Target, the AbiEi antitoxin C-terminal domain-containing protein from Actinomycetes: METATAAVATAYFGDRVPVLMHLTAARMHGAVPRALAVGIVAVPRQQKPMRLTDRAHGRVIFVKRDVTRLGAVLMATELGNVLATTREQTLLDLAKRPQLGDAQEQVDEAIRELLPRVDFELVTKLAGEQRARAALSKLRTLASTGRRGHVTA

Starting design, a 66-residue minibinder: MSKKEKREDYIFNFLIVIYASIQELKESKNLSKEEKKYYKEIIKKYKKKLKKYGVDFEKQYKLLKN

The site was a largely nonpolar face of the target, including Pro18, Leu20, Val41, Met50, Leu52, Phe62 and Leu79, with arginines around its rim. The binder's first helix lay across it, flanked by the second and third. All structures and effects on binding were computed, and none was measured. Each mutant was built on the best design so far, the template, and compared with it. Replacements were always in the binder, and the residues named as their contacts were the target's.

The first mutant changed isoleucine 11 to methionine, alanine 20 to tyrosine, glutamate 35 to leucine and tyrosine 53 to phenylalanine. Ile11 had grazed Leu79 and Tyr53 had rested on it, Ala20 had sat against Pro18 and Phe62, and Glu35 had formed a salt bridge with Arg16. The mutant ranked worse, with no reliable placement on the target. A tyrosine may not have fitted in the alanine's space, although no replacement could be singled out.

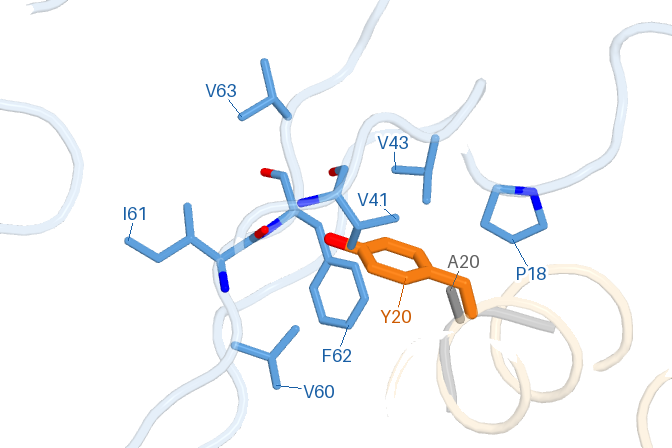
Alanine 20 to tyrosine, overlaid on the earlier pose near the target's Pro18, Val41 and Phe62, with the old side chain gray, the new one orange and target residues blue. In every panel, a dashed line is a polar contact in that particular model; the text counts only contacts that most of the models share.

Tyrosine 19, which lay against Met50 from the first helix, was changed to phenylalanine. The predicted effect was negative, and the binding mode became uncertain. Only a hydroxyl had been removed, and it had made no hydrogen bond to the target, so the contacts did not explain the result.

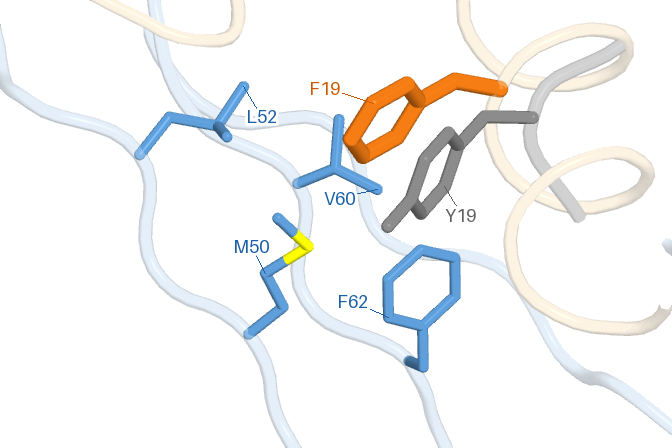
Tyrosine 19 to phenylalanine, with the target's Met50, Leu52, Val60 and Phe62.

Next, the first helix took aspartate 9 to glycine, phenylalanine 12 to methionine, asparagine 13 to serine and tyrosine 19 to glutamine. Asp9 had paired with Arg27, Phe12 had covered Ala37, Val38, Gly39 and Leu52, Asn13 had touched Leu20, and Tyr19 had met Met50. This was a poorer predicted binder, without a dependable pose. Losing two aromatic rings and a salt bridge, while gaining a helix-weakening glycine, offered several possible causes.

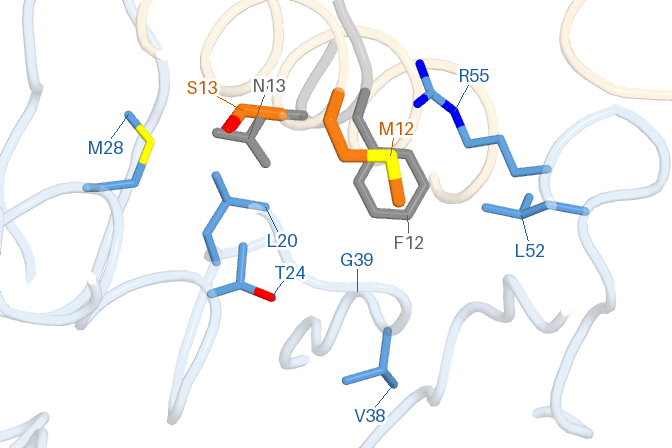
Phenylalanine 12 to methionine and asparagine 13 to serine, near the target's Leu20, Val38, Gly39 and Leu52.

Another mutant combined glutamate 5 to glutamine, phenylalanine 14 to tyrosine, serine 28 to aspartate and glutamate 35 to serine. Glu5 and Ser28 had only brushed Arg27 and Arg45, respectively, whereas Phe14 had packed against Leu79 and Gly80, and Glu35 had bridged to Arg16. It came out behind in the prediction, and its position on the target was unresolved. A hydroxyl on a nonpolar patch or the missing salt bridge could have contributed.

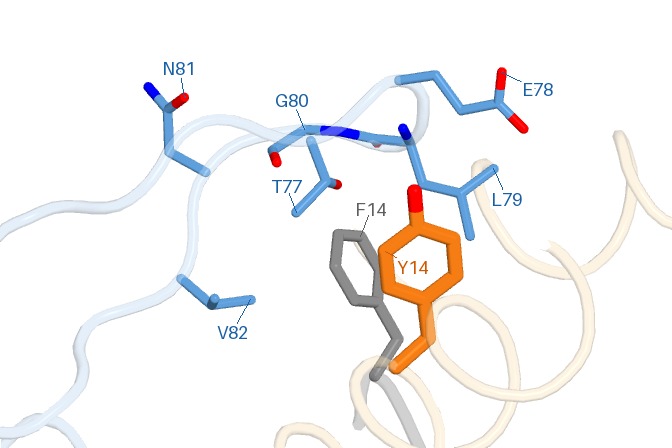
Phenylalanine 14 to tyrosine, overlaid on the earlier pose beside the target's Leu79, Gly80 and Val82.

Glutamate 5 to glutamine was then joined by tyrosine 10 to aspartate, asparagine 13 to arginine and tyrosine 19 to arginine. Glu5 had been at the fringe near Arg27, Tyr10 had lain along Thr77, Glu78 and Leu79, and Asn13 and Tyr19 had contacted Leu20 and Met50. The mutant was predicted to bind worse and found no convincing pose. Charges facing nonpolar surface were probably costly, as was an aspartate near the target's Glu78.

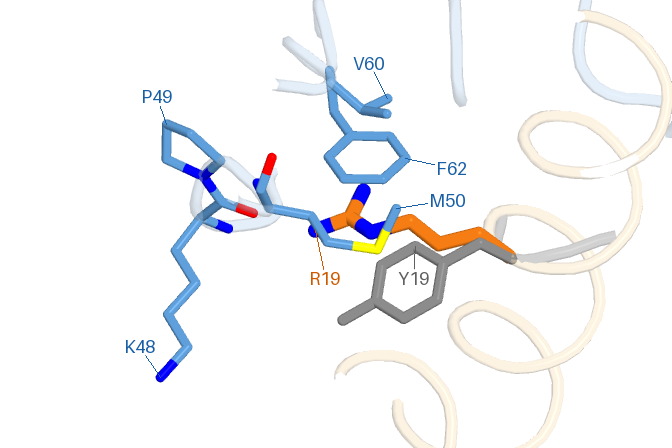
Tyrosine 19 to arginine, overlaid on the earlier pose near the target's Lys48, Met50 and Phe62.

Valine 17, in the middle of the first helix and just within reach of Pro18 and Leu20, was changed to isoleucine. This mutant ranked better and became the template. Ile17 packed properly against both residues, suggesting that its extra carbon filled a small hydrophobic gap.

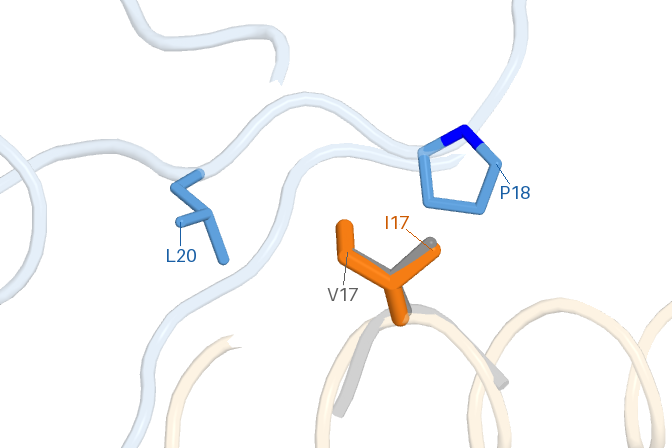
Valine 17 to isoleucine, with the target's Pro18 and Leu20.

The following mutant carried glutamate 8 to aspartate, aspartate 9 to asparagine, glutamate 35 to alanine and tyrosine 46 to leucine. Glu8 had skimmed His57, and Asp9 had paired with Arg27. In this template Glu35 had bridged to Arg45, close to the like-charged Asp15, and Tyr46 had hydrogen-bonded to the backbone of Asn81. The predicted effect was negative, and no trustworthy complex emerged. The combined removal of polar anchors was a plausible cause.

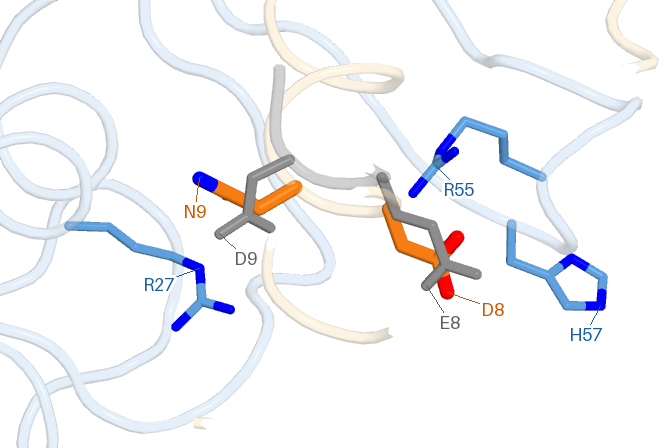
Aspartate 9 to asparagine and glutamate 8 to aspartate, with the target's Arg27, Arg55 and His57.

Asparagine 13 to phenylalanine was tried with three replacements at the C-terminal end: leucine 63 to lysine, leucine 64 to alanine and asparagine 66 to glutamine. Asn13 had touched Leu20, while the other three had made only glancing contact with Thr53, and Leu64 also with Arg55. The result was a far better predicted binder, and it became the template. The binder's Phe13 reached across Leu20, Thr24 and Met28, and the backbones of Lys63 and Ala64 hydrogen-bonded to Thr53. Gln66 stayed peripheral. The ring likely covered more nonpolar surface, and the alanine may have let the main chain approach the target, but this mutant alone could not divide the credit.

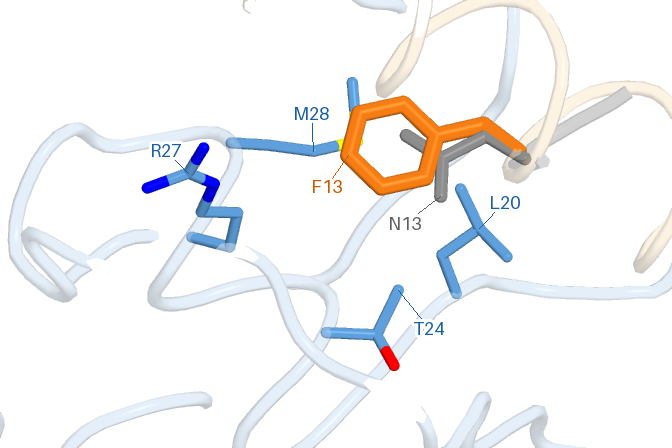
Asparagine 13 to phenylalanine, with the target's Leu20, Thr24, Arg27 and Met28.

Glutamate 35, on the second helix and now salt-bridged to both Arg16 and Arg45, was changed to asparagine. The mutant ranked far worse. Asn35 made a hydrogen bond to Asp15 in place of the bridges, and the first helix lost some packing on Ala37, Val41 and Phe62. A negative charge seemed to matter here, consistent with the earlier mutants that carried leucine, serine or alanine at this position.

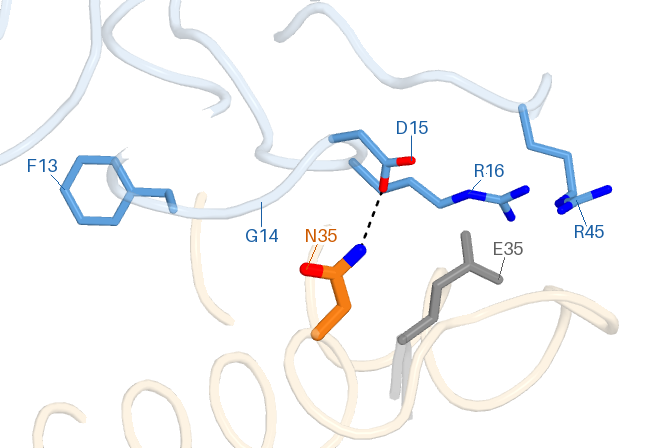
Glutamate 35 to asparagine, with the target's Asp15, Arg16 and Arg45.

Glutamate 24, late in the first helix, was changed to glutamine. It had packed on Pro44, paired with Arg45 and hydrogen-bonded to Gln47. The mutant came out ahead in the prediction and became the template. Gln24 lay against Val43 and hydrogen-bonded to the backbone of Arg45, while the binder's Tyr38 gained a hydrogen bond to the backbone of Gly14 and its Tyr61 reached Met50. A neutral amide can donate hydrogen bonds and is easier to bury than a carboxylate, which perhaps outweighed the lost salt bridge.

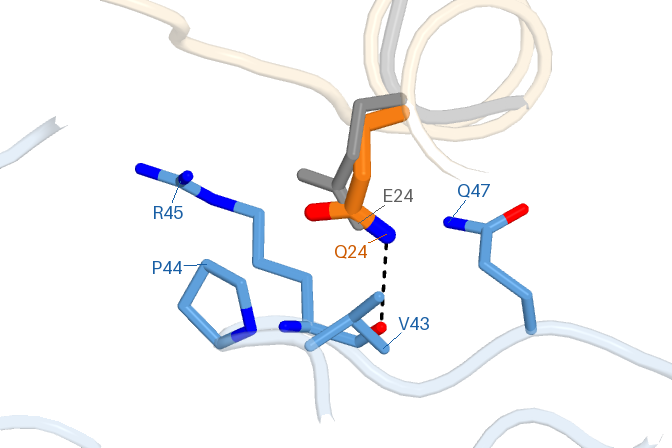
Glutamate 24 to glutamine, with the target's Val43, Pro44, Arg45 and Gln47.

The neighboring glutamine 23, which rested on Phe62, was changed to alanine. The mutant was predicted to bind worse. Ala23 touched Gln47 instead, and the binder's Tyr61 and Gln66 lost their contacts with Met50 and Thr53. A methyl group was presumably too short to reach the target's ring.

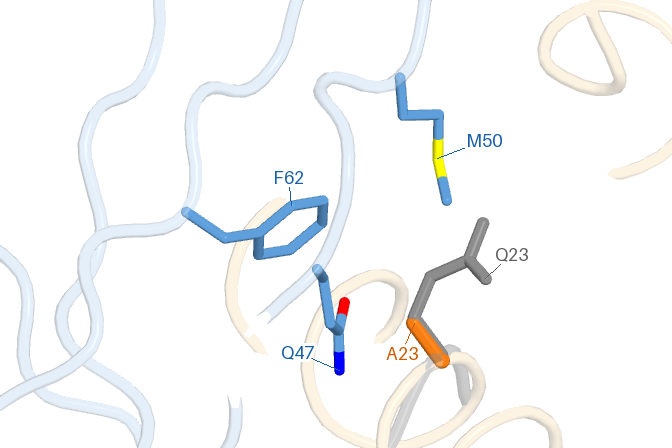
Glutamine 23 to alanine, with the target's Gln47, Met50 and Phe62.

Asparagine 30, in the loop after the first helix and only loosely near Arg45, was changed to glutamate. The prediction was essentially unchanged, and the template was kept. Glu30 formed no salt bridge with that arginine, although the binder's Arg7 gained one with Glu78. An opposite charge nearby evidently added little without direct pairing.

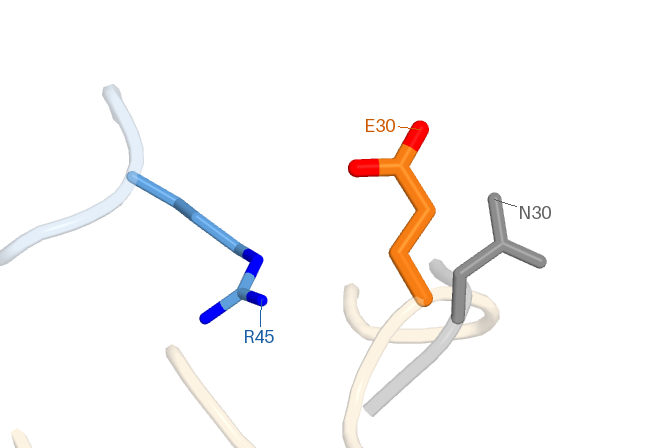
Asparagine 30 to glutamate, with the target's Arg45.

Phenylalanine 12 to leucine was combined with glutamine 23 to glutamate, tyrosine 46 to glutamate and alanine 64 to methionine. Phe12 had spanned Ala37, Val38, Gly39, Leu52 and Arg55, and Gln23 had lain on Phe62. Tyr46 had engaged Val82 and the Asn81 backbone, and Ala64 had bonded to Thr53. This mutant fell far behind in the prediction. Leu12 retained only Arg55, Glu23 moved to Gln47, Glu46 had no stable partner, and Met64 traded the Thr53 hydrogen bonds for packing on Met50 and Leu52. The losses were too widespread to assign to one replacement.

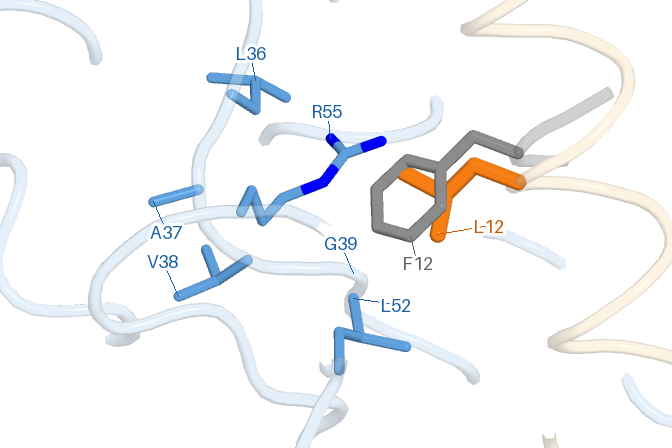
Phenylalanine 12 to leucine, with the target's Ala37, Val38, Gly39, Leu52 and Arg55.

Alanine 64, hydrogen-bonded through its backbone to Thr53, was changed back to leucine on its own. The predicted effect was strongly negative. Leu64 packed on Leu52, but the hydrogen bonds disappeared, as did the contacts of the binder's Tyr61 and Lys65 with Met50. As with methionine, the bulk probably held the main chain away from the target. This indicated that alanine had contributed to the earlier gain.

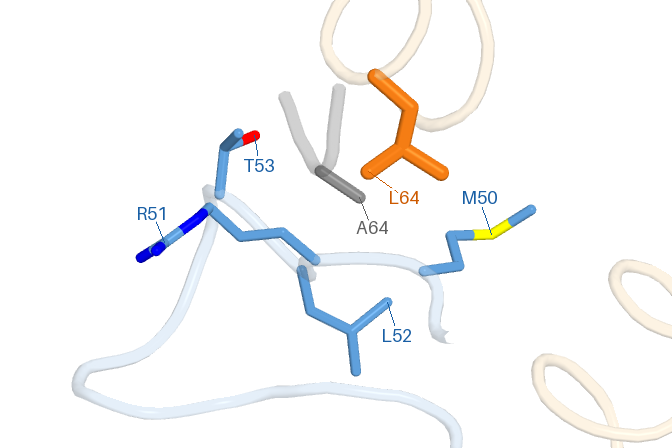
Alanine 64 to leucine, with the old binder overlaid on the new pose beside the target's Met50, Arg51, Leu52 and Thr53.

A further mutant contained glutamate 27 to histidine, asparagine 30 to leucine, tyrosine 39 to glycine and lysine 65 to methionine. Glu27 and Asn30 had been marginal neighbors of Gln47 and Arg45, while Tyr39 had packed on Val17 and Lys65 on Met50. It was a much poorer predicted binder. The backbone of His27 hydrogen-bonded to Arg45, Leu30 remained marginal and Met65 kept Met50. Gly39 had no lasting contact, and the adjacent Tyr38 lost its hydrogen bonds to the target. The glycine may have loosened the second helix, though it was not tested alone.

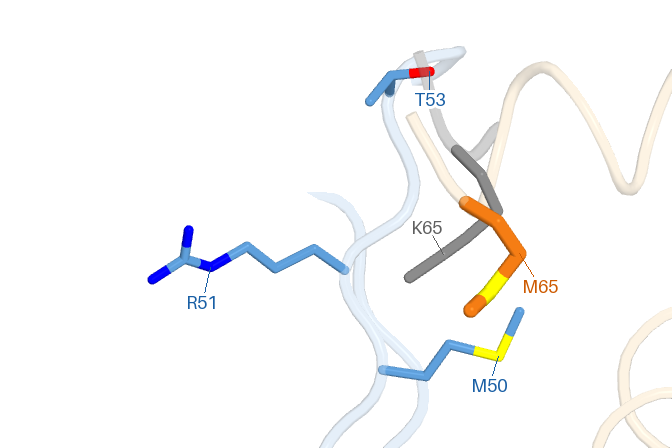
Lysine 65 to methionine, with the target's Met50, Arg51 and Thr53.

Phenylalanine 14 to tryptophan was made together with tyrosine 38 to histidine, tyrosine 61 to tryptophan and alanine 64 to serine. Phe14 had covered Leu79, Gly80 and Val82, and Tyr38 had both packed against Gly14 and Val17 and hydrogen-bonded to their backbones. Tyr61 had touched Met50, and Ala64 had bonded to Thr53. The mutant ranked far worse. Trp14 kept only Leu79, His38 made no consistent contact, and Trp61 still met Met50. Ser64 merely brushed the stretch from Met50 to Thr53, hinting that small size alone did not secure that position. Histidine may also have been too short to stand in for tyrosine, but the effects were not separable.

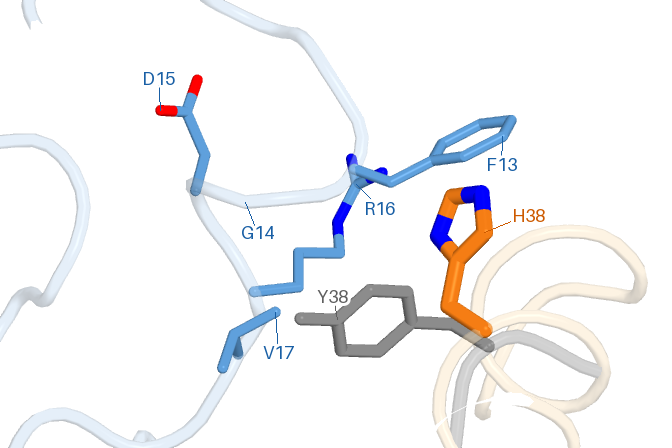
Tyrosine 38 to histidine, with the target's loop from Phe13 to Val17.

Phenylalanine 13 to tyrosine was accompanied by phenylalanine 14 to leucine, glutamine 23 to glutamate and tyrosine 38 to alanine. The binder's Phe13 had lain on Leu20, Thr24 and Met28, Phe14 on Leu79, Gly80 and Val82, and Gln23 on Phe62, while Tyr38 had held Gly14 and Val17. This mutant was predicted to bind far worse. Tyr13 preserved the old contacts and added Val82, but Leu14 lost steady contact, and Glu23 and Ala38 only skimmed the surface. Those losses seemed likelier causes than the new hydroxyl.

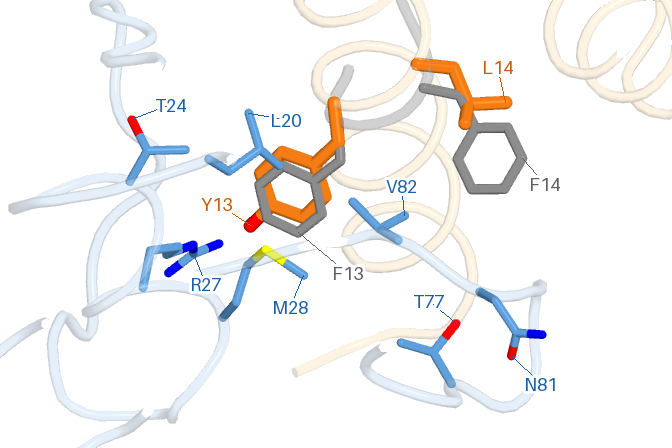
Phenylalanine 13 to tyrosine and phenylalanine 14 to leucine, with the target's Leu20, Thr24, Met28 and Val82.

The best design overall was the template that carried Phe13, Ile17, Gln24, Lys63, Ala64 and Gln66. It ranked far better than the start, and its interface was predicted with confidence.

Final design: MSKKEKREDYIFFFLIIIYASIQQLKESKNLSKEEKKYYKEIIKKYKKKLKKYGVDFEKQYKKAKQ

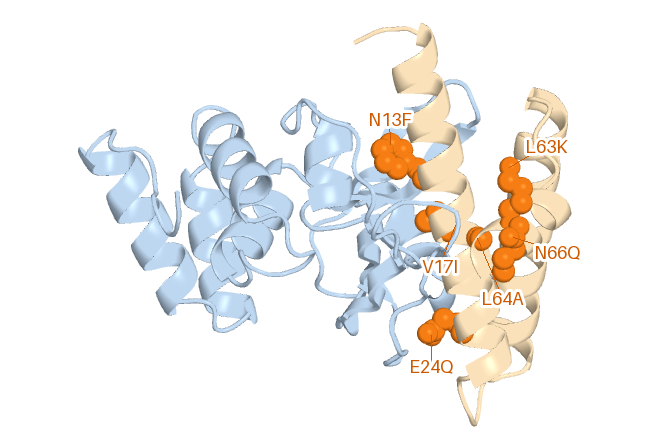
The final complex, with the target pale blue, the binder pale orange and the side chains that differ from the start as orange spheres.

The predictions favored a hydrophobic first helix, with phenylalanines at binder positions 12, 13 and 14 spread over the target's Leu52, Leu20, Met28 and Leu79, and Ile16, Ile17 and Ala20 fitted against Pro18, Leu20 and Val41. Further along, they favored Tyr19 on Met50, Gln23 on Phe62 and a neutral Gln24 at the Arg45 backbone. At the edges, they favored a negative charge at position 35 facing Arg45, and an alanine at 64 that allowed backbone hydrogen bonds to Thr53. The binder's Asp9, Tyr10, Tyr38, Tyr39 and Tyr46 also carried the interface, although the evidence for keeping them, like that for its three phenylalanines, came from combined replacements.

The changes most clearly disfavored in the predictions were neutralizing position 35, placing a bulky side chain at 64, shortening 23 and removing the hydroxyl at 19. Combinations that stripped away aromatic rings, put charges against the nonpolar face or introduced glycine into a helix were also predicted to bind worse.